Editing a minibinder against a bacterial endonuclease

A phenylalanine on one strand of the target, a bacterial endonuclease, offered an aromatic surface among several polar side chains. The site also took in neighbouring loops and a hydrophobic helix near the target's N-terminus, and the binder was a three-helix miniprotein of 65 residues. All structures and binding effects described here were computed, and only experiments could confirm them.

Target sequence: MKILLTIFIYLLTAFQSANAGGIPYTFNQKILQGKVIRVLDGDTIEIKTLPAKIVVYEVPIRVRLINIDAPEKKQPFGRWSTSQLKTLVAGKQVTVSYSHKDRYGRIIGHVFTTNGTDASRFMVQSGAAWVYERYNVDESLPALQREAQEQKRGLWADANPVPPWEWRIRN

Starting binder: MTKEEMVRAMIEIVKENGDVPSNYELMYKGLVMMLEKGYSKSEELNRQILELIQEVREKAREQAQ

A model of the two together, with the target as the first chain:
């Protein structure tokens, strides 16, 4: 038993050491499970949790997909990006892993389908969203974005794609 | 050892030792970190991690009773 615990601690330490120059990762992450009742755009959903203890009307919880930025609704590919996220998650059970809410009360988190698909990775791989490089913590996303660009998937079929953060400045 | 090999090893350790109460918090944190960092691109491994997270949480809740 202690030998197996020692191996587990070693593996966990190795995972932490592989992260960005050895800065410790915060373990204050929370897990939420719920059904997607609405997809607002290509990086924002609403879920309804299923806690057995709540007997009053529940307000849906807004979740912003971490690590990515999807085209705005009025931006080219905006409606298509929303449609791709709907295909993956609409009406389905999801697991949300998060540590923070933004100043508007949205959970900023990783959204997983029941079969293990990360919604942010799906959106990047499909060419449905940009990696938000300044804030990205998922080591797989830059390579997935490069693959989508090379294959001219989705928004990358546009000769001059404009990132949503630049679009918002001008519009 | 590659990051994916580390993910597979963590899954096996949790499966073999998932009923040891002093380990629950560490197992939970390790499993969550593997999901969030993208150490494996395998959707099947992620599905197994999600199942293990639920099992560890349920065992921790039962222990608190």
């Amino acid at each position: 038993m202690k030998i197996l615990l020692t191996i587990f601690i070693y593996l966990l330490t190795a995972f932490q050491s592989a992260n960005a120059g050895g800065i410790p990762y915060t373990f204050n992450q929370k897990i939420l499970q719920g059904k997607v009742i609405r997809v607002l755009d290509g990086d924002t959903i609403e879920i309804k949790t299923l806690p057995a203890k709540i007997v009053v009307y529940e307000v849906p919880i807004r979740v912003r997909l971490i690590n990515i930025d999807a085209p705005e609704k009025k931006q080219p590919f905006g409606r298509w990006s929303t449609s791709q996220l709907k295909t993956l998650v609409a009406g389905k059970q999801v697991t949300v892993s998060y540590s923070h809410k933004d100043r508007y009360g949205r959970i900023i988190g990783h959204v997983f389908t029941t079969n293990g698909t990360d919604a942010s990775r799906f959106m990047v791989q499909s060419g449905a969203a940009w990696v938000y490089e300044r804030y990205n913590v998922d080591e797989s996303l830059p390579a997935l974005q490069r693959e989508a660009q090379e294959q001219k998937r989705g928004l990358w079929a546009d000769a001059n794609p404009v990132p949503p953060w630049e679009w918002r400045i001008r519009n | 050892m590659t990051k994916e090999e580390m993910v597979r090893a963590m899954i096996e350790i949790v499966k073999e030792n998932g009923d040891v109460p002093s380990n629950y918090e560490l197992m939970y944190k390790g499993l969550v970190m593997m999901l969030e960092k993208g150490y494996s691109k395998s959707e099947e491994l992620n599905r197994q991690i999600l199942e293990l997270i639920q099992e560890v949480r349920e065992k921790a809740r039962e222990q608190a009773q």

At the start, binder Leu35 and Leu50 rested on that phenylalanine, target Phe112. The binder's first helix lay along target Phe8 and Phe15, its second crossed target Gln29, and its third reached the loop around target Gly116. Each variant was built from and compared with the best design so far, called the reference.

The call for isoleucine in place of Met6 and glutamine in place of Lys37 was that predicted binding stayed flat. Binder Ile6 kept target Phe15 and exchanged Ala14 for Leu11. Binder Gln37 still met target Tyr25 but lost the backbone hydrogen bond to Glu139. Gains elsewhere, including a hydrogen bond from binder Lys3 to target Asn19, may have compensated. Neither edit was kept.

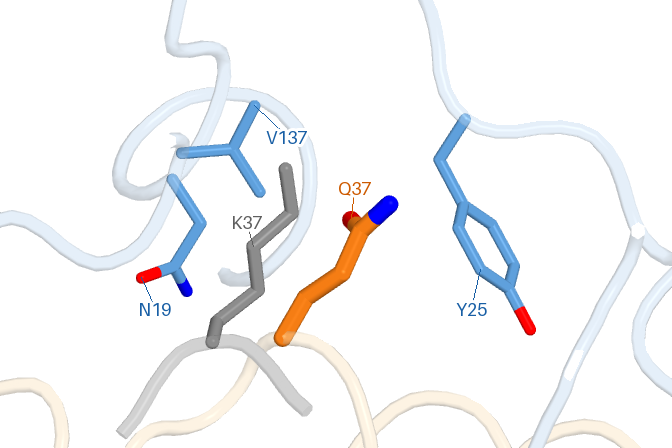
Glutamine (orange) in place of binder Lys37 (gray), with target Asn19, Tyr25 and Val137 in blue. Here and below, any dashes link polar atoms that lie close in one sampled model; a bond that most other predictions lack is treated as absent in the text.

In silico, leucine in place of both Met6 and Lys29, with glutamine in place of Val32, lowered affinity for the target. The original side chains had covered target Ala14 and Phe15, Phe27, and Gln29, respectively. The variant could not be placed reliably, so the loss could not be traced to any one edit, and the reference stood.

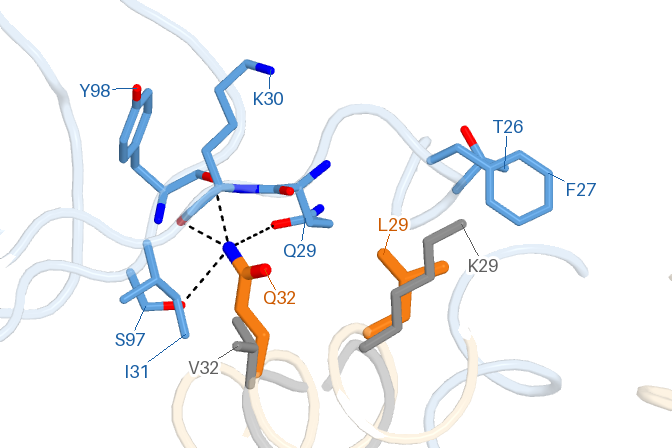
Glutamine in place of binder Val32 and leucine in place of Lys29, near target Phe27, Gln29 and Ile31.

With aspartate in place of Lys3, serine in place of Val32 and leucine in place of both Asn23 and Gln54, predicted binding weakened. Binder Lys3 had formed a salt bridge with target Glu139, which an aspartate might repel, while binder Asn23 and Val32 had met target Leu5 and Gln29. No dependable structure emerged to test that reading, and the edits were dropped.

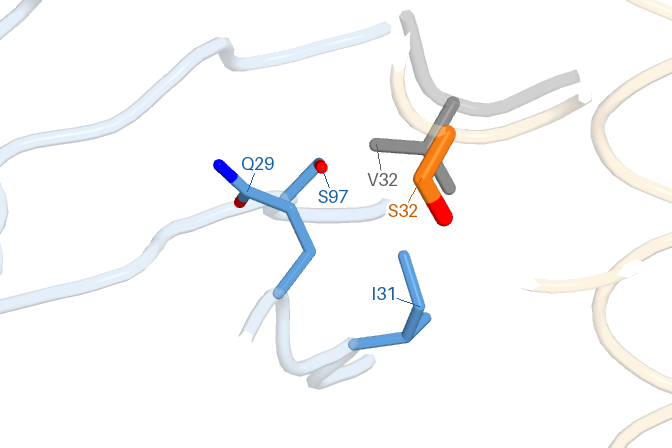
Serine in place of binder Val32, with target Gln29, Ile31 and Ser97.

For phenylalanine in place of Met10, leucine in place of Lys41 and glutamine in place of Arg57, the prediction was that binding went sharply up. Binder Phe10 stayed against target Phe8 and met Leu11 instead of Phe15. Binder Leu41 reached target Leu144, whereas the lysine had only grazed Ser140. Binder Gln57 largely gave up target Ile31, and binder Asn46 lost its hydrogen bond to target Gly116. Better hydrophobic matching at positions 10 and 41 plausibly outweighed these losses, though neither was tested alone. This variant became the reference.

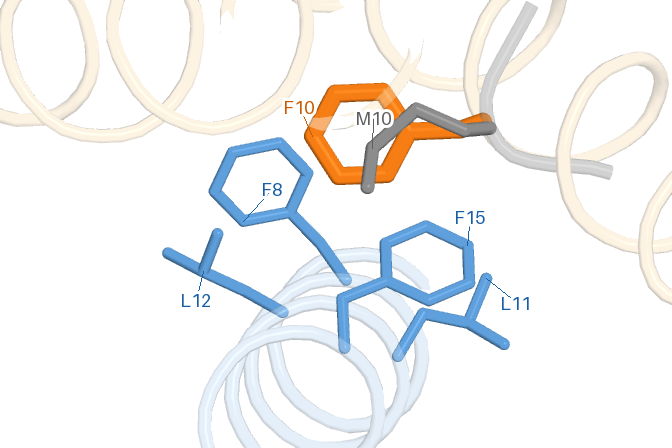
Phenylalanine in place of binder Met10, among target Phe8, Leu11, Leu12 and Phe15.

Serine in place of Asn17, glutamate in place of Lys29, methionine in place of Leu35 and isoleucine in place of Glu36 were together expected to lower affinity. Binder Leu35 had sat on target Phe112 with its backbone bonded to Arg121, and binder Glu36 had hydrogen-bonded to target Gln29 and Ser97. The binder shifted, taking its Met35 to target Ile31 and Gln33 and its Ile36 onto target Phe112, while its Lys3 lost the salt bridge. The new packing apparently did not repay the lost polar links, and it was not adopted.

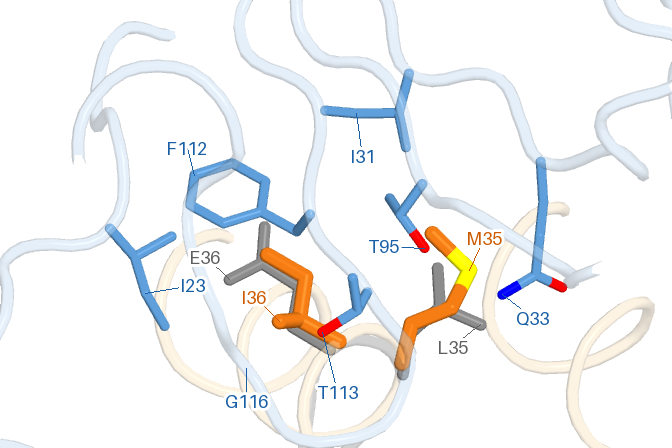
Isoleucine in place of binder Glu36 and methionine in place of Leu35, near target Ile31, Thr95 and Phe112, with the old binder laid onto the new pose.

With tyrosine in place of Phe10, arginine in place of Lys37 and methionine in place of Leu50, modelled binding weakened greatly. In the reference, binder Phe10 touched target Phe8 and Leu11, binder Lys37 shared a backbone hydrogen bond with target Glu139, and binder Leu50 covered target Thr95 and Phe112. A hydroxyl may have been unwelcome against the hydrophobic helix, but the complex was too uncertain to tell. Nothing was kept.

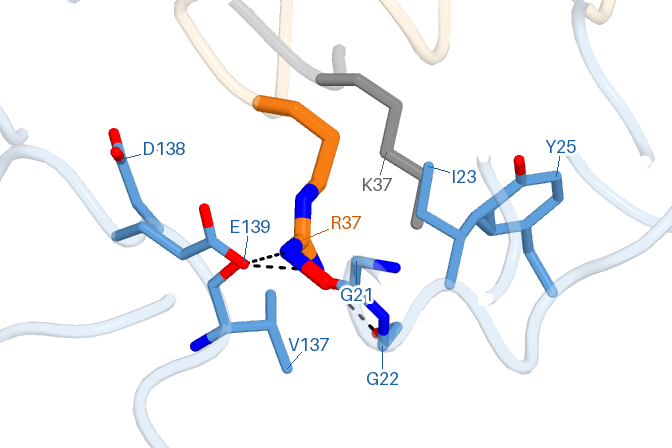
Arginine in place of binder Lys37, near target Tyr25, Asp138 and Glu139.

The call for serine in place of Val32, on its own, was that predicted binding went down. The valine had leaned on target Gln29, whereas the serine only brushed target Tyr25. Even a polar residue such as glutamine has methylene groups to pack against, and the smaller serine probably covered them less well. The reference kept its valine.

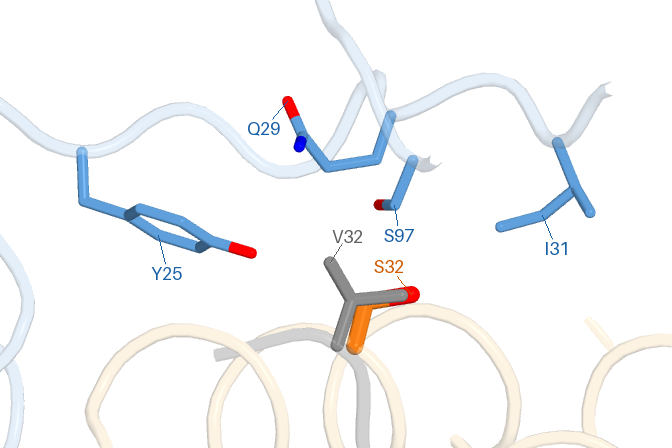
Serine in place of binder Val32, with target Tyr25, Gln29, Ile31 and Ser97.

In silico, isoleucine in place of both Leu26 and Glu36, methionine in place of Tyr28 and serine in place of Val32 reduced affinity. Binder Ile26 kept target Phe8 but lost Leu12, and binder Ser32 made only faint contacts. Binder Met28 and Ile36 lacked their predecessors' hydrogen bonds to target Gln29. The binder also moved, losing its backbone bonds to target Arg121 and Glu139. This thinning of the polar network was a likely cause, and the variant was set aside.

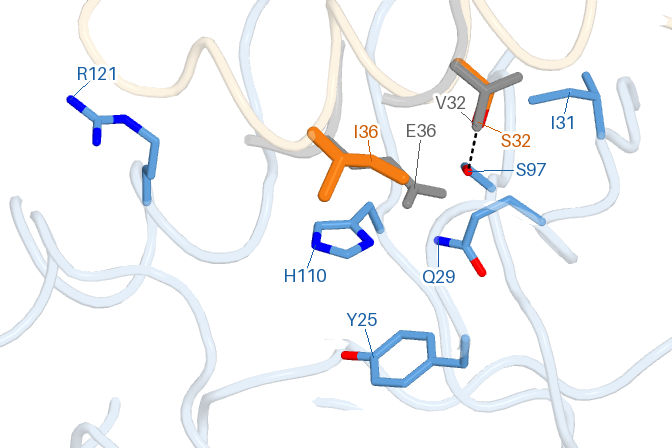
Isoleucine in place of binder Glu36 and serine in place of Val32, near target Gln29, Ser97 and His110.

With serine in place of Val32 and proline in place of Glu43, predicted binding improved. Binder Glu43 had hydrogen-bonded to target Thr117; the proline lay against target Gly116 instead. Binder Asn46 regained its bond to that glycine's backbone and met target Phe112, although binder Ser32 hardly reached target Gln29 and binder Glu36 lost target Ser97 and His110. Since the serine alone had been unfavourable, the gain pointed to proline, whose rigid ring may have seated the start of the third helix against the loop. Both edits were carried forward.

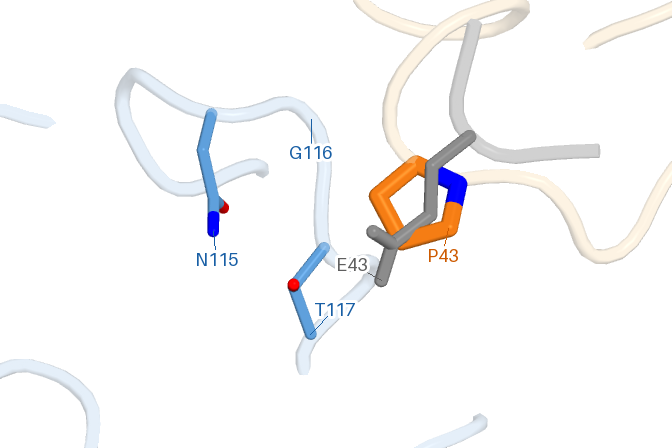
Proline in place of binder Glu43, beside target Asn115, Gly116 and Thr117.

For phenylalanine in place of Lys3, valine in place of Tyr24, threonine in place of Glu36 and tryptophan in place of Gly38, the computed call was that binding fell steeply. The edits removed the lysine paired with target Glu139 and the glutamate bonded to target Gln29. They also put a large ring where glycine had skirted target Arg121, Asp138 and Ser140. Crowding was possible, but no trustworthy arrangement was found, and the reference stood.

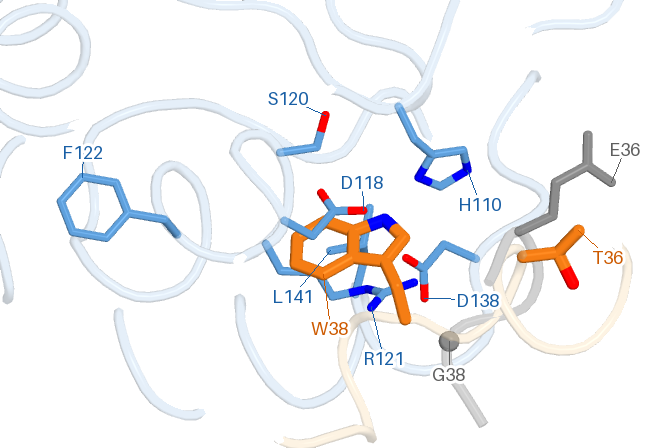
Tryptophan in place of binder Gly38 and threonine in place of Glu36, near target His110, Arg121 and Asp138, with the variant laid onto the earlier design's pose.

Alanine in place of both Glu36 and Gln63, with leucine in place of both Ile53 and Gln54, was predicted to raise affinity. Binder Ala36 gave up the hydrogen bond to target Gln29 and fitted against His110. Binder Leu53 preserved contact with target Ile31, and binder Leu54 joined it there, where the glutamine had scarcely touched target Gln33. Binder position 63 had no lasting contact before or after. A compact residue at 36 and more hydrophobic cover for target Ile31 could each have helped. All four edits entered the reference.

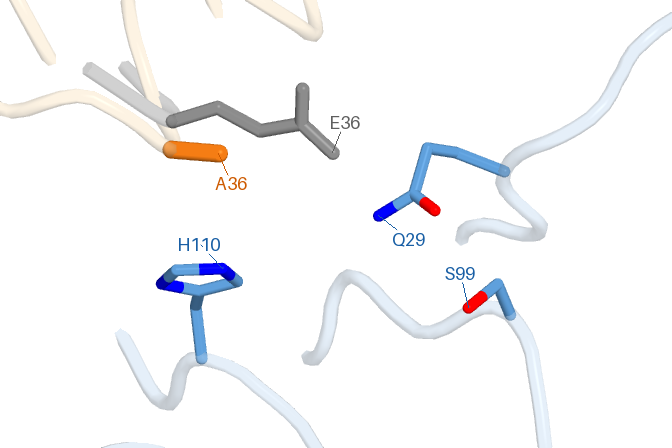
Alanine in place of binder Glu36, with target Gln29, Ser99 and His110.

With tyrosine in place of Thr2, glutamate in place of Asn23 and tryptophan in place of both Tyr28 and Leu35, computed binding became far weaker. Binder Thr2 and Asn23 had no stable partners, but binder Tyr28 had bonded to the backbone of target Gln29, and binder Leu35 had engaged target Phe112 and Arg121. The bulky tryptophans were thus the likelier culprits, though no reliable complex was available to show it. The edits were discarded.

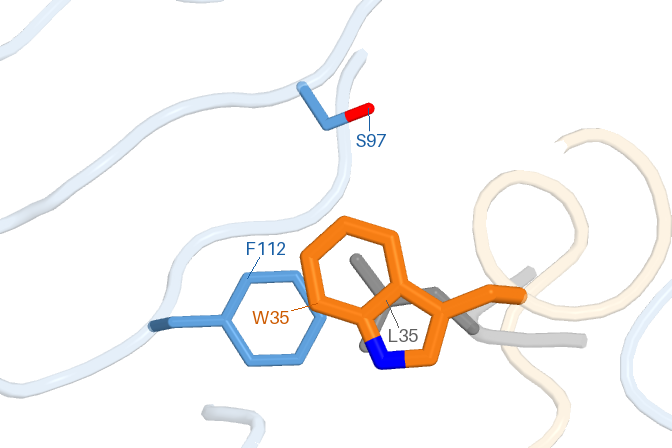
Tryptophan in place of binder Leu35, near target Ser97 and Phe112, with the variant laid onto the earlier design's pose.

The call for lysine in place of Pro21, aspartate in place of Glu44, serine in place of Asn46 and valine in place of Ala60 was that predicted binding dropped a long way. Of these, only Asn46 had made substantial contact. The shorter serine still touched target Gly116 but lost both the hydrogen bond to it and the contact with target Phe112. The binder shifted, and its Tyr28 and Ser32 came away from target Gln29. Position 46 was the most plausible source of the loss, and the reference was retained.

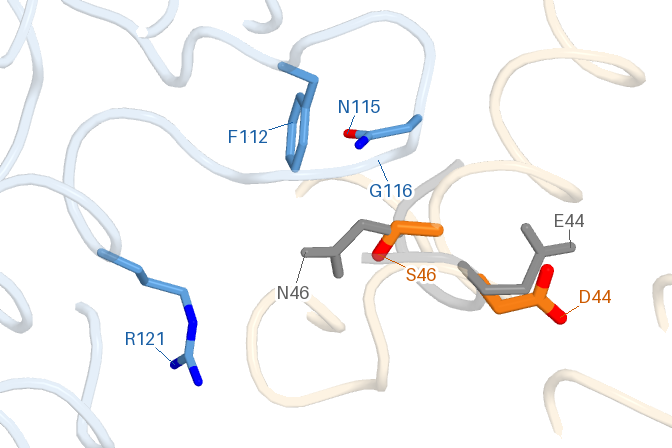
Serine in place of binder Asn46 and aspartate in place of Glu44, near target Phe112, Asn115 and Gly116.

In silico, isoleucine in place of Leu26 left affinity essentially unaltered. The leucine had no consistent contact in this reference, while the isoleucine met target Phe8 and Leu12. The added contacts brought no evident benefit, perhaps because the two isomers offered similar hydrophobic surface. Leucine stayed.

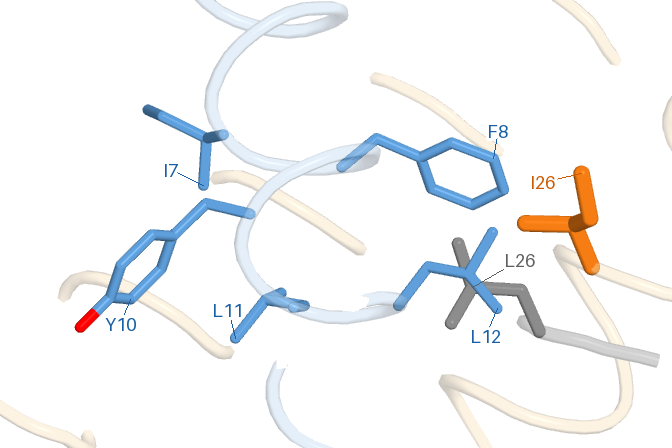
Isoleucine in place of binder Leu26, near target Phe8, Leu11 and Leu12.

With leucine in place of Glu25, glutamine in place of Met27 and glutamate in place of Gln57, predicted binding weakened severely. Binder Glu25 and Met27 had lacked steady contacts, and binder Gln57 had only skimmed target Ile31. The variant had no well-defined position on the target, and the contacts did not explain the loss. It was not kept.

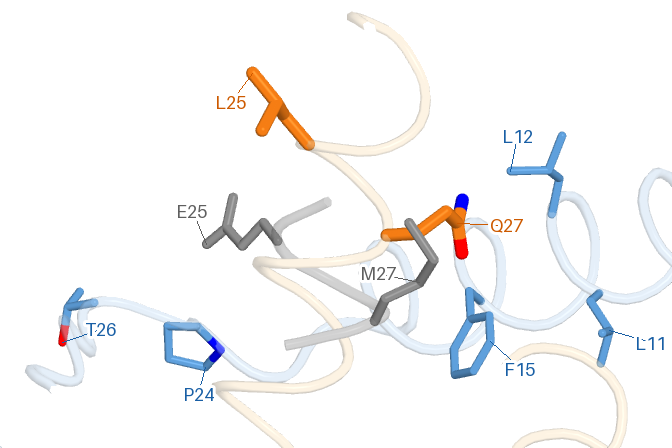
Glutamine in place of binder Met27 and leucine in place of Glu25, near target Leu12, Phe15 and Thr26.

For tyrosine in place of Asn46, the prediction was that binding went far down. The ring still touched target Phe112 and Gly116, but the hydrogen bond to the glycine's backbone disappeared. The binder moved, breaking the bonds from its Tyr28 to target Gln29 and from its Leu35 to target Arg121. Taken with the earlier variant carrying serine here, this suggested that the position needed asparagine's size and bonding geometry. Asparagine remained.

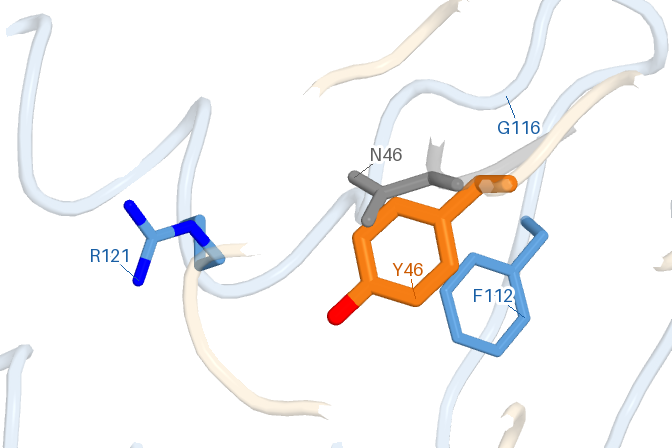
Tyrosine in place of binder Asn46, with target Phe112, Gly116 and Arg121.

Isoleucine in place of Val56 was computed to raise affinity for the target. Neither side chain made a persistent contact with it, so direct contacts did not account for the gain. The binder did shift, possibly because the extra carbon adjusted packing between its own helices. The edit was kept.

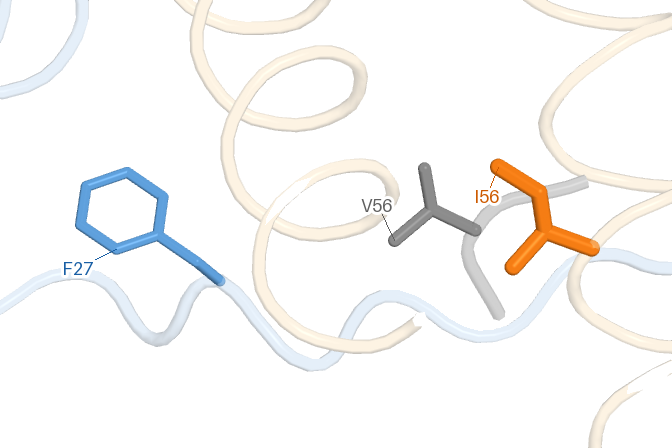
Isoleucine in place of binder Val56, with target Phe27.

That variant was the best overall, with predicted binding far better than at the start. It carried Phe10, Ser32, Ala36, Leu41, Pro43, Leu53, Leu54, Ile56, Gln57 and Ala63.

Final binder: MTKEEMVRAFIEIVKENGDVPSNYELMYKGLSMMLAKGYSLSPELNRQILELLLEIQEKAREAAQ

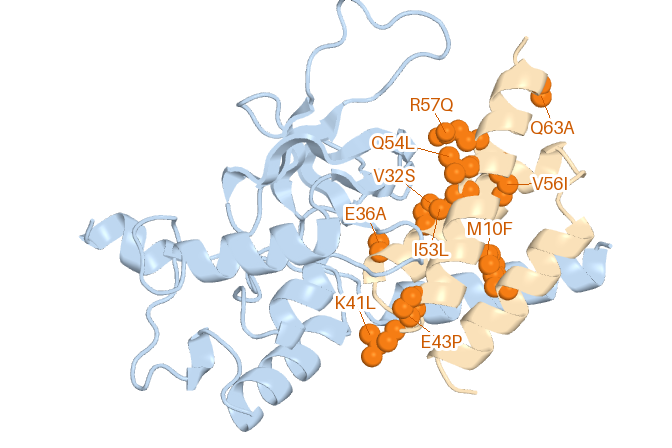
The final complex, with the target pale blue, the binder pale orange and side chains that differ from the start as orange spheres.

The predictions favoured hydrophobic side chains spread over several patches: binder Leu35 and Leu50 on target Phe112, binder Phe10 and Leu26 on target Phe8, binder Leu41 on target Leu144, and binder Leu53 and Leu54 on target Ile31. Several of these arrived in groups, so their separate worth remained uncertain. The clearest preferences lay at target Gly116, where binder Pro43 supplied a compact ring and binder Asn46 an amide bonded to the backbone. The best design also kept the salt bridge from binder Lys3 to target Glu139, the bond from binder Tyr28 to the backbone of target Gln29, and backbone bonds from binder Leu35 and Lys37 to target Arg121 and Glu139. Alanine sufficed at binder position 36, facing target His110, and isoleucine was preferred to valine at 56.

The predictions disfavoured tyrosine at binder position 46 and serine as a lone edit at 32. On the less certain evidence of combined edits, they also argued against serine at 46, isoleucine at 36, tryptophan at 28, 35 or 38, and removal of the positive charge at 3. New packing generally did not compensate when the binder shifted and lost its polar links to the target.